Fitting an antibody to the mixed surface of a DUF1508 protein

A surface that mixes charged, polar and greasy side chains poses an awkward chemical problem. A binder must strip water from it and repay each polar group with a new partner, while also fitting the nonpolar patches. Here that surface belonged to a DUF1508 domain-containing protein from Larkinella, and the binder was an antibody Fv. All structures and binding effects described here were computed, not measured.

The target sequence was: MYFIIEEAKSPSHYQVRLMTEKHQPLMNSELLSSKDACHRCIRMVKRAAAHTDNFIRWDIDKHCFNLHYGDDSQMIGAIKYKSAADRDEAINTSRLAIIEAPVEDYTTSMRQAA

The starting design was: VH: QVQLQQSGAELSKPGASVKMSCKASGYTFTNYFIHWIKQRPGQGLEWIGYIDTGSGYTEYNQNFKDKATLTADKSSSTAYMELSSLTSEDSAVYYCAREKFNRPYWGQGTTLTVSS VL: DIQLTQSPSSLAVSAGDNVTMSCKSSQSLFDDWINLDSLAWYQQKPGQSPKLLIYWDFMRESGVPDRFTGSGSGTDFTLTISRVQVEDLAIYYCHQNLELSTFGGGTKLEIK

The two are predicted to dock like this:
């Protein structure tokens, strides 16, 4: 599991994504104004992940979760799980792995250049 | 905690211009877009445009390109909308909204009345 | 421009009923960067600003009762209100910002 920092489609904005070991987007940040804001986001997310109450669950059509990490800030879950048990297992696995997750800076990525 | 405080009601004449404000507090102003929305009495919501408060970049609904001008002042954390060449069709409530990744927060609205 | 069409334009029900309203988009609202549909639902009570109910198709905003449910995908979206209460009297709007921003025409809910 690892974080990436990418330039957003909106000019002068960045986004943080948390990726699984299988290179799937697990969670996405809101739009951020700078790389420093991205690094602050990552530090706050790592602290927030230590507390299970910060994981907000959804069980409507599919099972998914978001992670609250600031006043009104959250990482938005991108994976839809087939069962609540699978989703809860993903929360537990992610909670521990997030703390040690490295950061990859993709600000010159092919996606921005296209 | 988050607050968008809009300026007070405006009474204007046809052909004039008006500039209304949206003062933000409780968050970092330059991190989020400010959208402007028009609602005529008894009618639905109409998107006017947005401003990137960090860069000053703007996008407009085609119907408002010659009507509205969006600006922002970083030092006062205030967004502005100027409406020009006013007509009775411009009589409406105008909202500002802080866009936050599909979760906007709305101001209370500014009522504009244009009467001859 | 992406156009949103809401139906019905109005409906009147009794308290305790379940209601369903529709929002149809002229283009897919799926954001493949986020892997979610970029659709929100708003409630506007008389004399008030619009209030966010649902974001990213199905996610309830904090403080919104669980009787409000968003669903759908791509171009077809539904807001369901179970056990409608008197305070649910409002106009409901769908909204997209996948590309620029547009609102649906609204569905007016009245309680008999």
């Amino acid at each position: 599991m690892y974080f990436i920092i990418e330039e957003a489609k909106s000019p002068s904005h960045y986004q943080v994504r948390l990726m699984t070991e299988k290179h799937q987007p697990l969670m996405n940040s809101e739009l951020l104004s700078s790389k420093d804001a991205c690094h602050r986001c990552i530090r706050m997310v790592k602290r927030a992940a230590a507390h299970t109450d910060n994981f907000i669950r959804w069980d409507i059509d599919k099972h998914c979760f978001n992670l609250h990490y600031g006043d009104d800030s959250q990482m938005i879950g991108a994976i839809k799980y087939k069962s609540a048990a699978d989703r809860d297992e993903a929360i537990n696995t992610s909670r521990l792995a997030i703390i040690e997750a490295p950061v990859e800076d993709y600000t010159t990525s092919m996606r921005q250049a296209a | 905690q988050v607050q968008l405080q809009q300026s007070g009601a405006e009474l204007s004449k046809p052909g004039a211009s008006v500039k209304m404000s949206c003062k933000a507090s409780g968050y970092t102003f330059t991190n989020y877009f400010i959208h402007w929305i028009k609602q005529r009495p008894g009618q639905g919501l109409e998107w006017i445009g947005y401003i990137d408060t960090g860069s000053g970049y703007t996008e407009y609904n085609q119907n408002f390109k010659d009507k509205a001008t969006l600006t922002a002042d970083k030092s006062s954390s205030t967004a502005y909308m100027e409406l020009s060449s006013l007509t009775s069709e411009d009589s409406a409530v105008y909202y500002c909204a802080r866009e936050k990744f599909n979760r906007p927060y709305w101001g209370q609205g500014t009522t504009l009345t244009v009467s001859s | 421009d992406i156009q949103l069409t809401q139906s019905p334009s109005s409906l009147a029900v009794s308290a305790g009923d379940n209601v369903t309203m529709s929002c149809k988009s002229s283009q897919s609202l799926f954001d493949d960067w986020i892997n979610l549909d970029s659709l929100a639902w708003y409630q506007q009570k008389p004399g008030q600003s619009p209030k966010l109910l649902i974001y990213w198709d199905f996610m309830r905003e904090s403080g919104v009762p669980d009787r409000f449910t968003g669903s759908g995908s791509g171009t077809d979206f539904t807001l369901t209100i179970s056990r409608v209460q008197v305070e649910d009297l409002a106009i409901y709007y769908c909204h997209q910002n996948l590309e620029l921003s547009t609102f649906g025409g609204g569905t007016k809910l009245e309680i008999k």

Numbering runs sequentially along each chain, rather than by an antibody convention, and residues called heavy or light belong to the binder. The starting design served as the lead until a variant surpassed it.

The first substitution was heavy Asp52 to Glu, in CDR-H2, where the aspartate hydrogen-bonded to target His13. It likely left complex formation unaffected, and was not kept. The longer glutamate gave up the bond and lay against target Pro11, apparently an even trade.

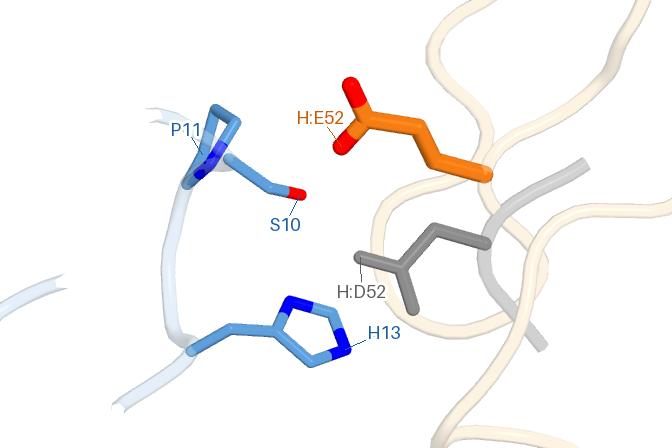
Heavy Asp52 to Glu near target Pro11 and His13, with the old side chain gray, the new one orange and target residues blue. Throughout, dashed lines are the polar contacts of just the one model drawn; only those that persist from model to model count as bonds in the text.

Light Arg60, in CDR-L2, rested against target Trp58 and was changed to Trp. The predicted affinity trailed that of the current lead. The new ring touched both Trp58 and Ile60 of the target, so the contacts did not explain the loss.

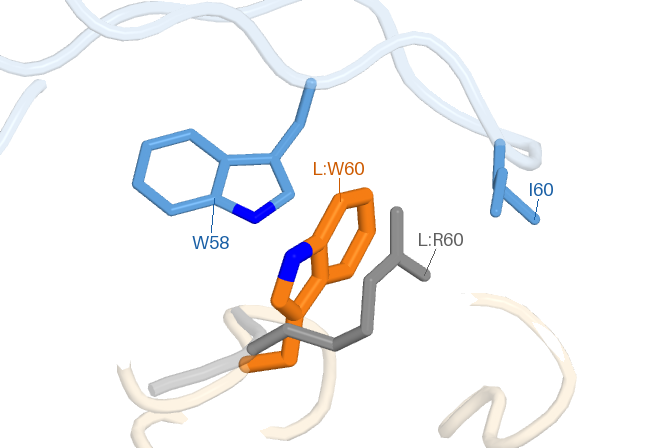
Light Arg60 to Trp, beside target Trp58 and Ile60.

Light Tyr55, a framework residue hydrogen-bonded to target Gln74, was changed to Trp. In the model, binding deteriorated. Tryptophan lay against target Gln74 and Ile76 but made no hydrogen bond, suggesting that extra surface could not replace the tyrosine hydroxyl.

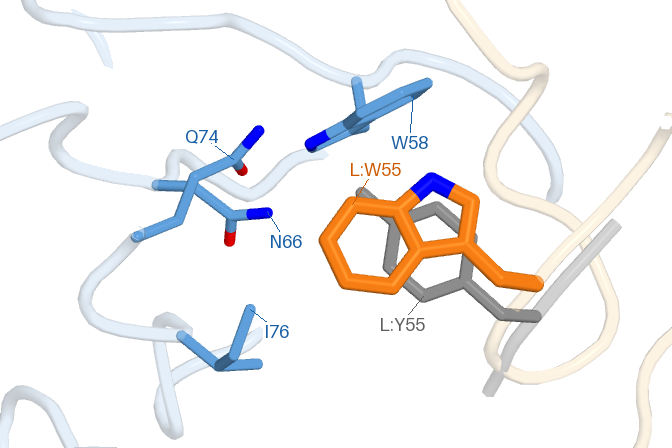
Light Tyr55 to Trp, with target Gln74 and Ile76.

Another variant changed the same partner of target Gln74, light Tyr55, to Met. Carrying it, the binder was predicted to be severely impaired. The complex could not be modelled with confidence, so no contacts could be read. Methionine lacks both ring and hydroxyl, and either may have mattered.

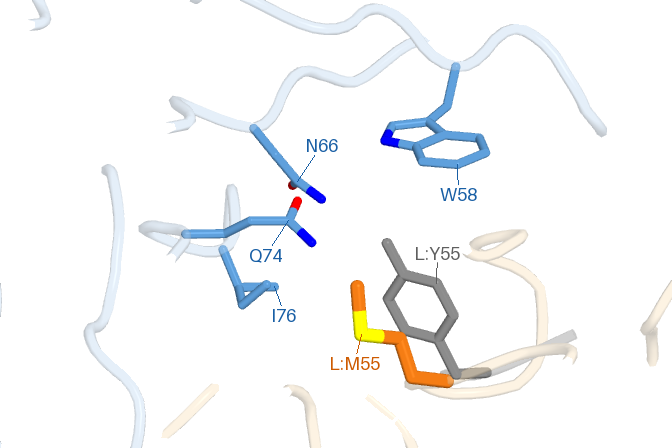
Light Tyr55 to Met, shown with target Asn66, Gln74 and Ile76.

Heavy Lys100 to Asn, in CDR-H3, was paired with light Trp33 to Gly, in CDR-L1. The lysine formed salt bridges with target Glu30 and Asp72; the tryptophan covered target Glu6 and Arg17 and hydrogen-bonded to Gln15. The predicted outlook for binding was neutral, and the lead stood. Asparagine only grazed Glu30, and glycine kept just a backbone hydrogen bond to Arg17. The contacts left this tolerance unexplained.

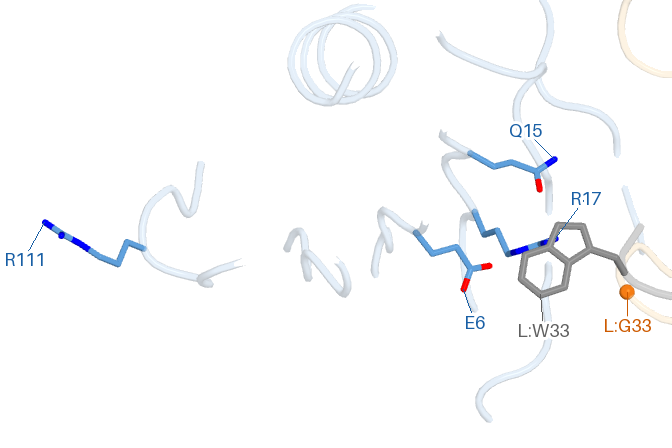
Light Trp33 to Gly, near target Glu6, Gln15 and Arg17.

Heavy Tyr32 to Asn, in CDR-H1, came with light Trp33 to Tyr. The heavy tyrosine only brushed target Glu30, while the tryptophan met target Glu6, Gln15 and Arg17. This variant was expected to bind more strongly, and it became the current lead. Heavy Asn32 made no lasting contact, whereas light Tyr33 kept its hold on Arg17 and hydrogen-bonded to Glu6. A hydroxyl suits a carboxylate, but neither substitution could be credited alone.

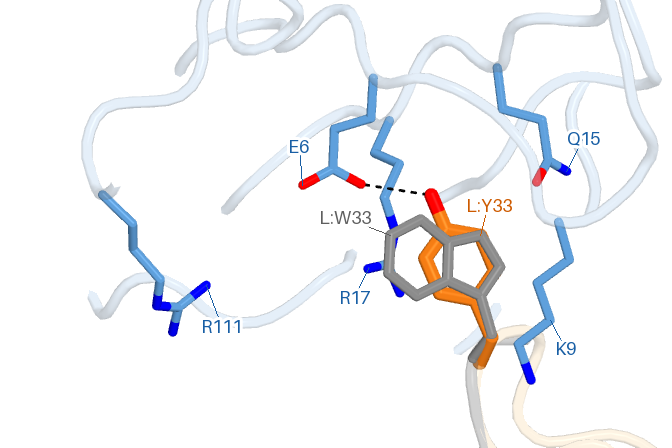
Light Trp33 to Tyr, facing target Glu6, Gln15 and Arg17.

Light Phe58, in CDR-L2, lay against target Trp58 and Cys64 and was changed to Leu. The substitution likely disfavored complex formation. Leucine touched target Lys80 instead, and new contacts elsewhere did not compensate. A flat aromatic ring probably fitted this nonpolar patch better than a short, branched chain.

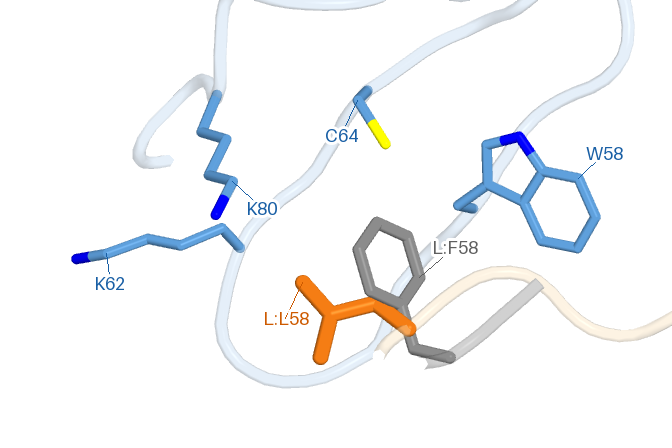
Light Phe58 to Leu, among target Trp58, Cys64 and Lys80.

Heavy Lys100, now bridged to target Glu30 and hydrogen-bonded to the backbone of target Asp72, was changed to Leu. The computed affinity fell below that of the current lead. Leucine made no stable contact, and neighboring heavy Phe101 lost target Glu30 and Ile76. Since asparagine had been tolerated in a pair, the trouble may have been a greasy group unsettling the loop at an acidic site, more than lost charge alone.

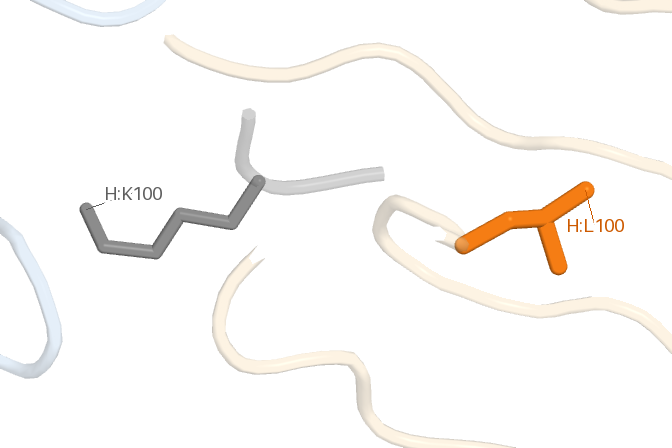
Heavy Lys100 to Leu, with the old binder laid onto the new pose and no target residue near enough to draw.

Light Phe58, the ring against target Trp58 and Cys64, was changed to Arg. Modelled binding deteriorated sharply. Arginine touched target Trp58 and Ile60 and formed a salt bridge with Asp61, but the binder shifted, breaking heavy-chain bonds to target Ser33, Asp72 and Glu30. As with leucine, Cys64 was released, suggesting that the ring helped seat the whole Fv.

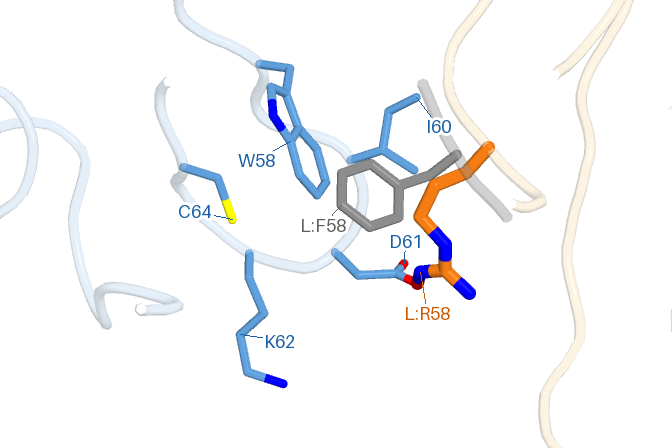
Light Phe58 to Arg, with target Trp58, Ile60, Asp61 and Cys64.

Light Ile34, in CDR-L1, touched target Asn28 and was changed to Tyr. With it, the binder was improved in predicted binding, and this variant became the current lead. Tyrosine kept Asn28 and also lay against and hydrogen-bonded to target Gln15, while heavy Phe33 gained target Ser10. A ring with a polar tip probably suited these two amides better than pure hydrocarbon.

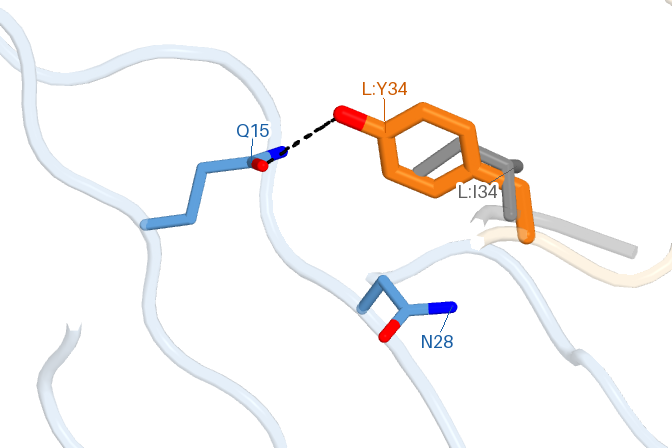
Light Ile34 to Tyr, beside target Gln15 and Asn28.

Heavy Phe101, in CDR-H3, contacted target Glu30 and Ile76 and was changed to Leu. The computed outlook was neutral, so phenylalanine stayed. Leucine kept only Glu30, but light Tyr34 picked up Ile76 and a bond to the backbone of target Ser29, perhaps offsetting the losses here and in CDR-L2.

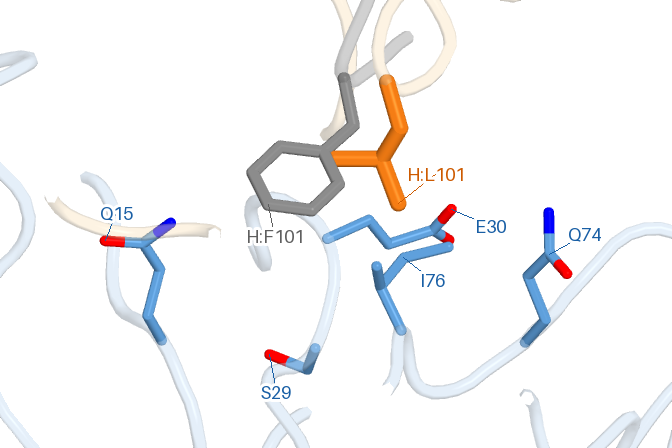
Heavy Phe101 to Leu, near target Ser29, Glu30 and Ile76.

Light Met59, in CDR-L2, lay across target Trp58, Asn66 and Ile76 and was changed to Leu. This variant was expected to bind far more weakly than the current lead. Leucine kept Trp58 and Ile76 but missed Asn66, and CDR-L1 gained contacts. So modest a change did not explain the size of the loss, though branching may have fitted poorly.

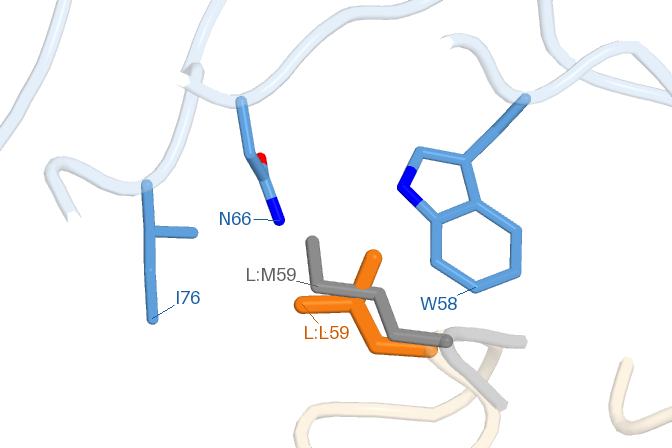
Light Met59 to Leu, against target Trp58, Asn66 and Ile76.

Light Tyr33, which hydrogen-bonded to target Glu6 and touched Gln15 and Arg17, was changed to Phe. This likely disfavored complex formation. The ring kept Gln15 and Arg17, but the Glu6 bond vanished and the backbone hydrogen bond moved from Arg17 to target Asn28. Only a hydroxyl had been removed, so that group probably held the ring in position.

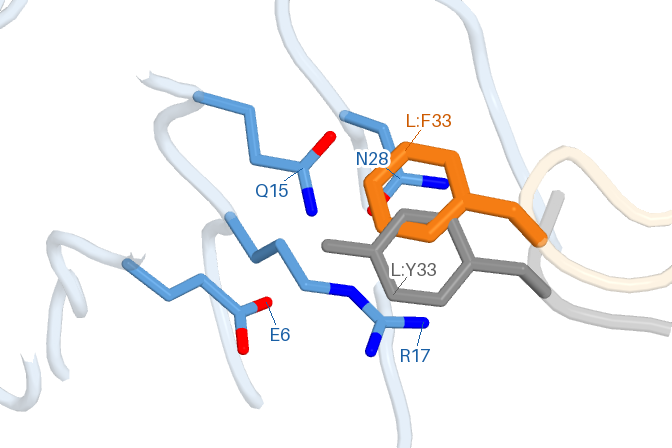
Light Tyr33 to Phe, with target Glu6, Gln15, Arg17 and Asn28.

Heavy Lys100 to Arg was combined with light Met59 to Gly. The lysine bridged target Glu30 and Asp72, and the methionine covered target Trp58, Asn66 and Ile76. The predicted affinity trailed that of the current lead. Arginine kept the Glu30 bridge and hydrogen-bonded to target Ser73, glycine merely grazed target Ile60, and the binder shifted. Emptying the methionine's place was a plausible cause, but the two effects could not be separated.

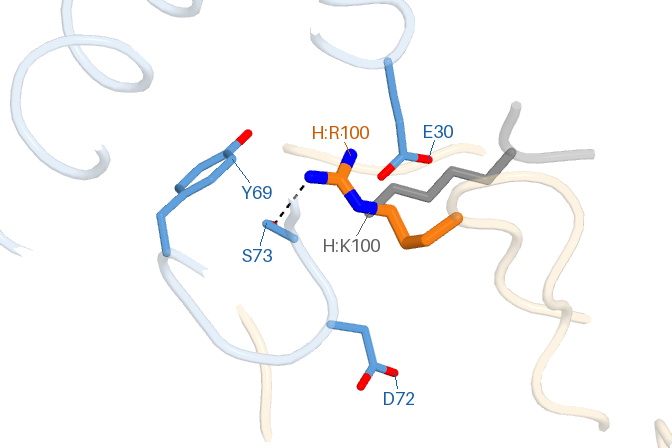
Heavy Lys100 to Arg, near target Glu30, Asp72 and Ser73.

Light Met59, on target Trp58, Asn66 and Ile76, was next changed to Phe. Binding was computed to deteriorate. The ring kept all three partners and added target Cys64, but light Asn35 and Asp57 lost their bonds to target Lys80 and Lys62. Together with leucine, this suggested that the site preferred a slender, flexible chain.

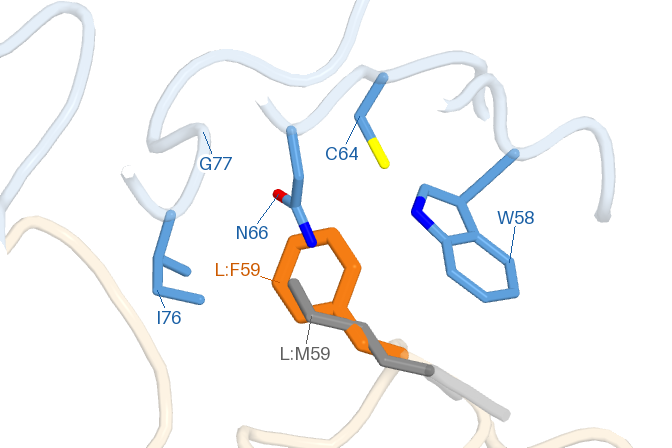
Light Met59 to Phe, among target Trp58, Cys64, Asn66 and Ile76.

Heavy Gly54, in CDR-H2, had no consistent contact with the target and was changed to Ile. Carrying it, the binder was predicted to bind better, and it became the current lead. Isoleucine settled against target Ser12, His13 and Ser33, while heavy Asp52 lost its bond to His13. Filling unused space apparently outweighed that hydrogen bond.

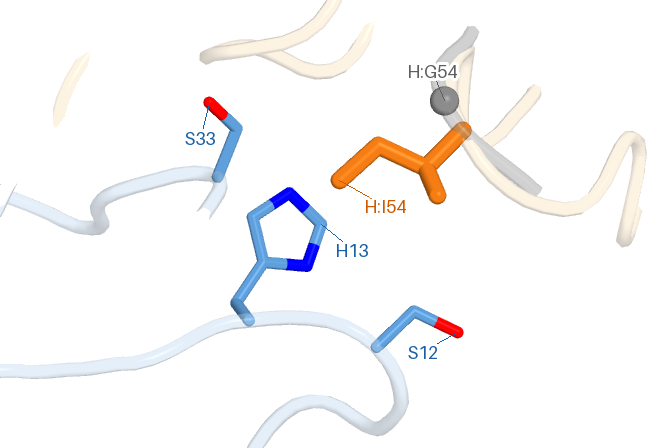
Heavy Gly54 to Ile, beside target Ser12, His13 and Ser33.

Light Tyr33 to Lys was paired with light Asp57 to Glu, in CDR-L2. The tyrosine hydrogen-bonded to target Glu6 and Arg17, and the aspartate formed a salt bridge with target Lys62. The predicted outlook for binding was negative. Lysine bonded only to target Gln15, glutamate found no steady partner, and light Arg60 and Gly72 lost contacts too. Either substitution could have been responsible.

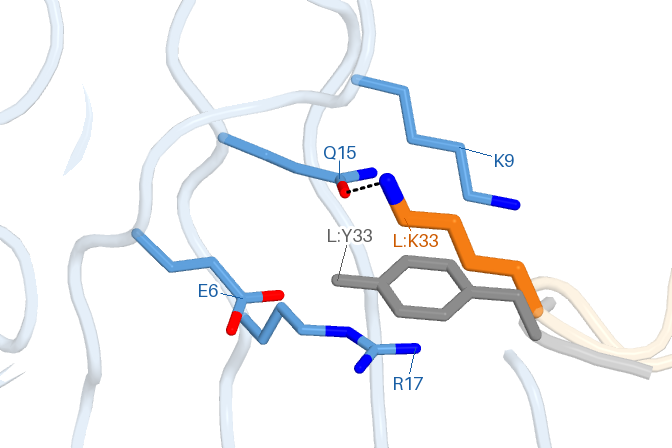
Light Tyr33 to Lys, with target Glu6, Gln15 and Arg17.

The best design overall carried heavy Tyr32 to Asn, heavy Gly54 to Ile, light Trp33 to Tyr and light Ile34 to Tyr. It was predicted to bind far better than the starting design, with a confidently modelled interface.

Its sequence was: VH: QVQLQQSGAELSKPGASVKMSCKASGYTFTNNFIHWIKQRPGQGLEWIGYIDTISGYTEYNQNFKDKATLTADKSSSTAYMELSSLTSEDSAVYYCAREKFNRPYWGQGTTLTVSS VL: DIQLTQSPSSLAVSAGDNVTMSCKSSQSLFDDYYNLDSLAWYQQKPGQSPKLLIYWDFMRESGVPDRFTGSGSGTDFTLTISRVQVEDLAIYYCHQNLELSTFGGGTKLEIK

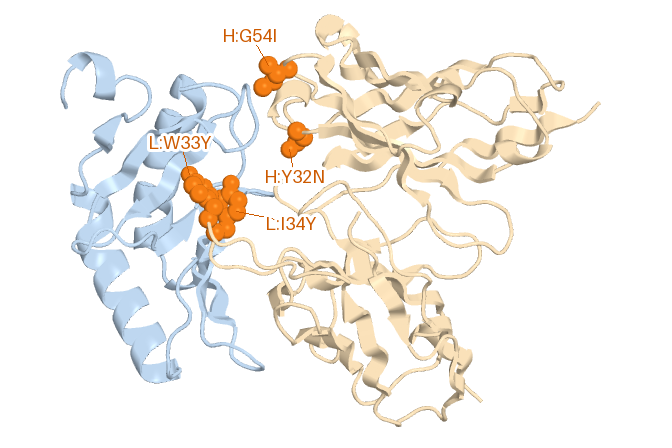
The whole final complex, with the target pale blue, the binder pale orange and side chains that differ from the start as orange spheres.

The predictions favored rings with hydroxyls against this target's polar side chains: light Tyr33 for Glu6 and Arg17, light Tyr34 for Gln15 and Asn28, and light Tyr55 for Gln74. Around target Trp58 they favored a particular fit, with phenylalanine at light 58, methionine at light 59 and arginine at light 60. In the heavy chain, they favored isoleucine at 54 to fill the space by target His13, and retained Lys100 opposite target Glu30 and Asp72, although its charge was not shown to be essential. Heavy 52 and 101 tolerated conservative substitutions. The models argued against removing the hydroxyl at light 33, replacing light Tyr55, putting leucine at heavy 100, and disturbing the residues on target Trp58, even to gain a contact or a salt bridge.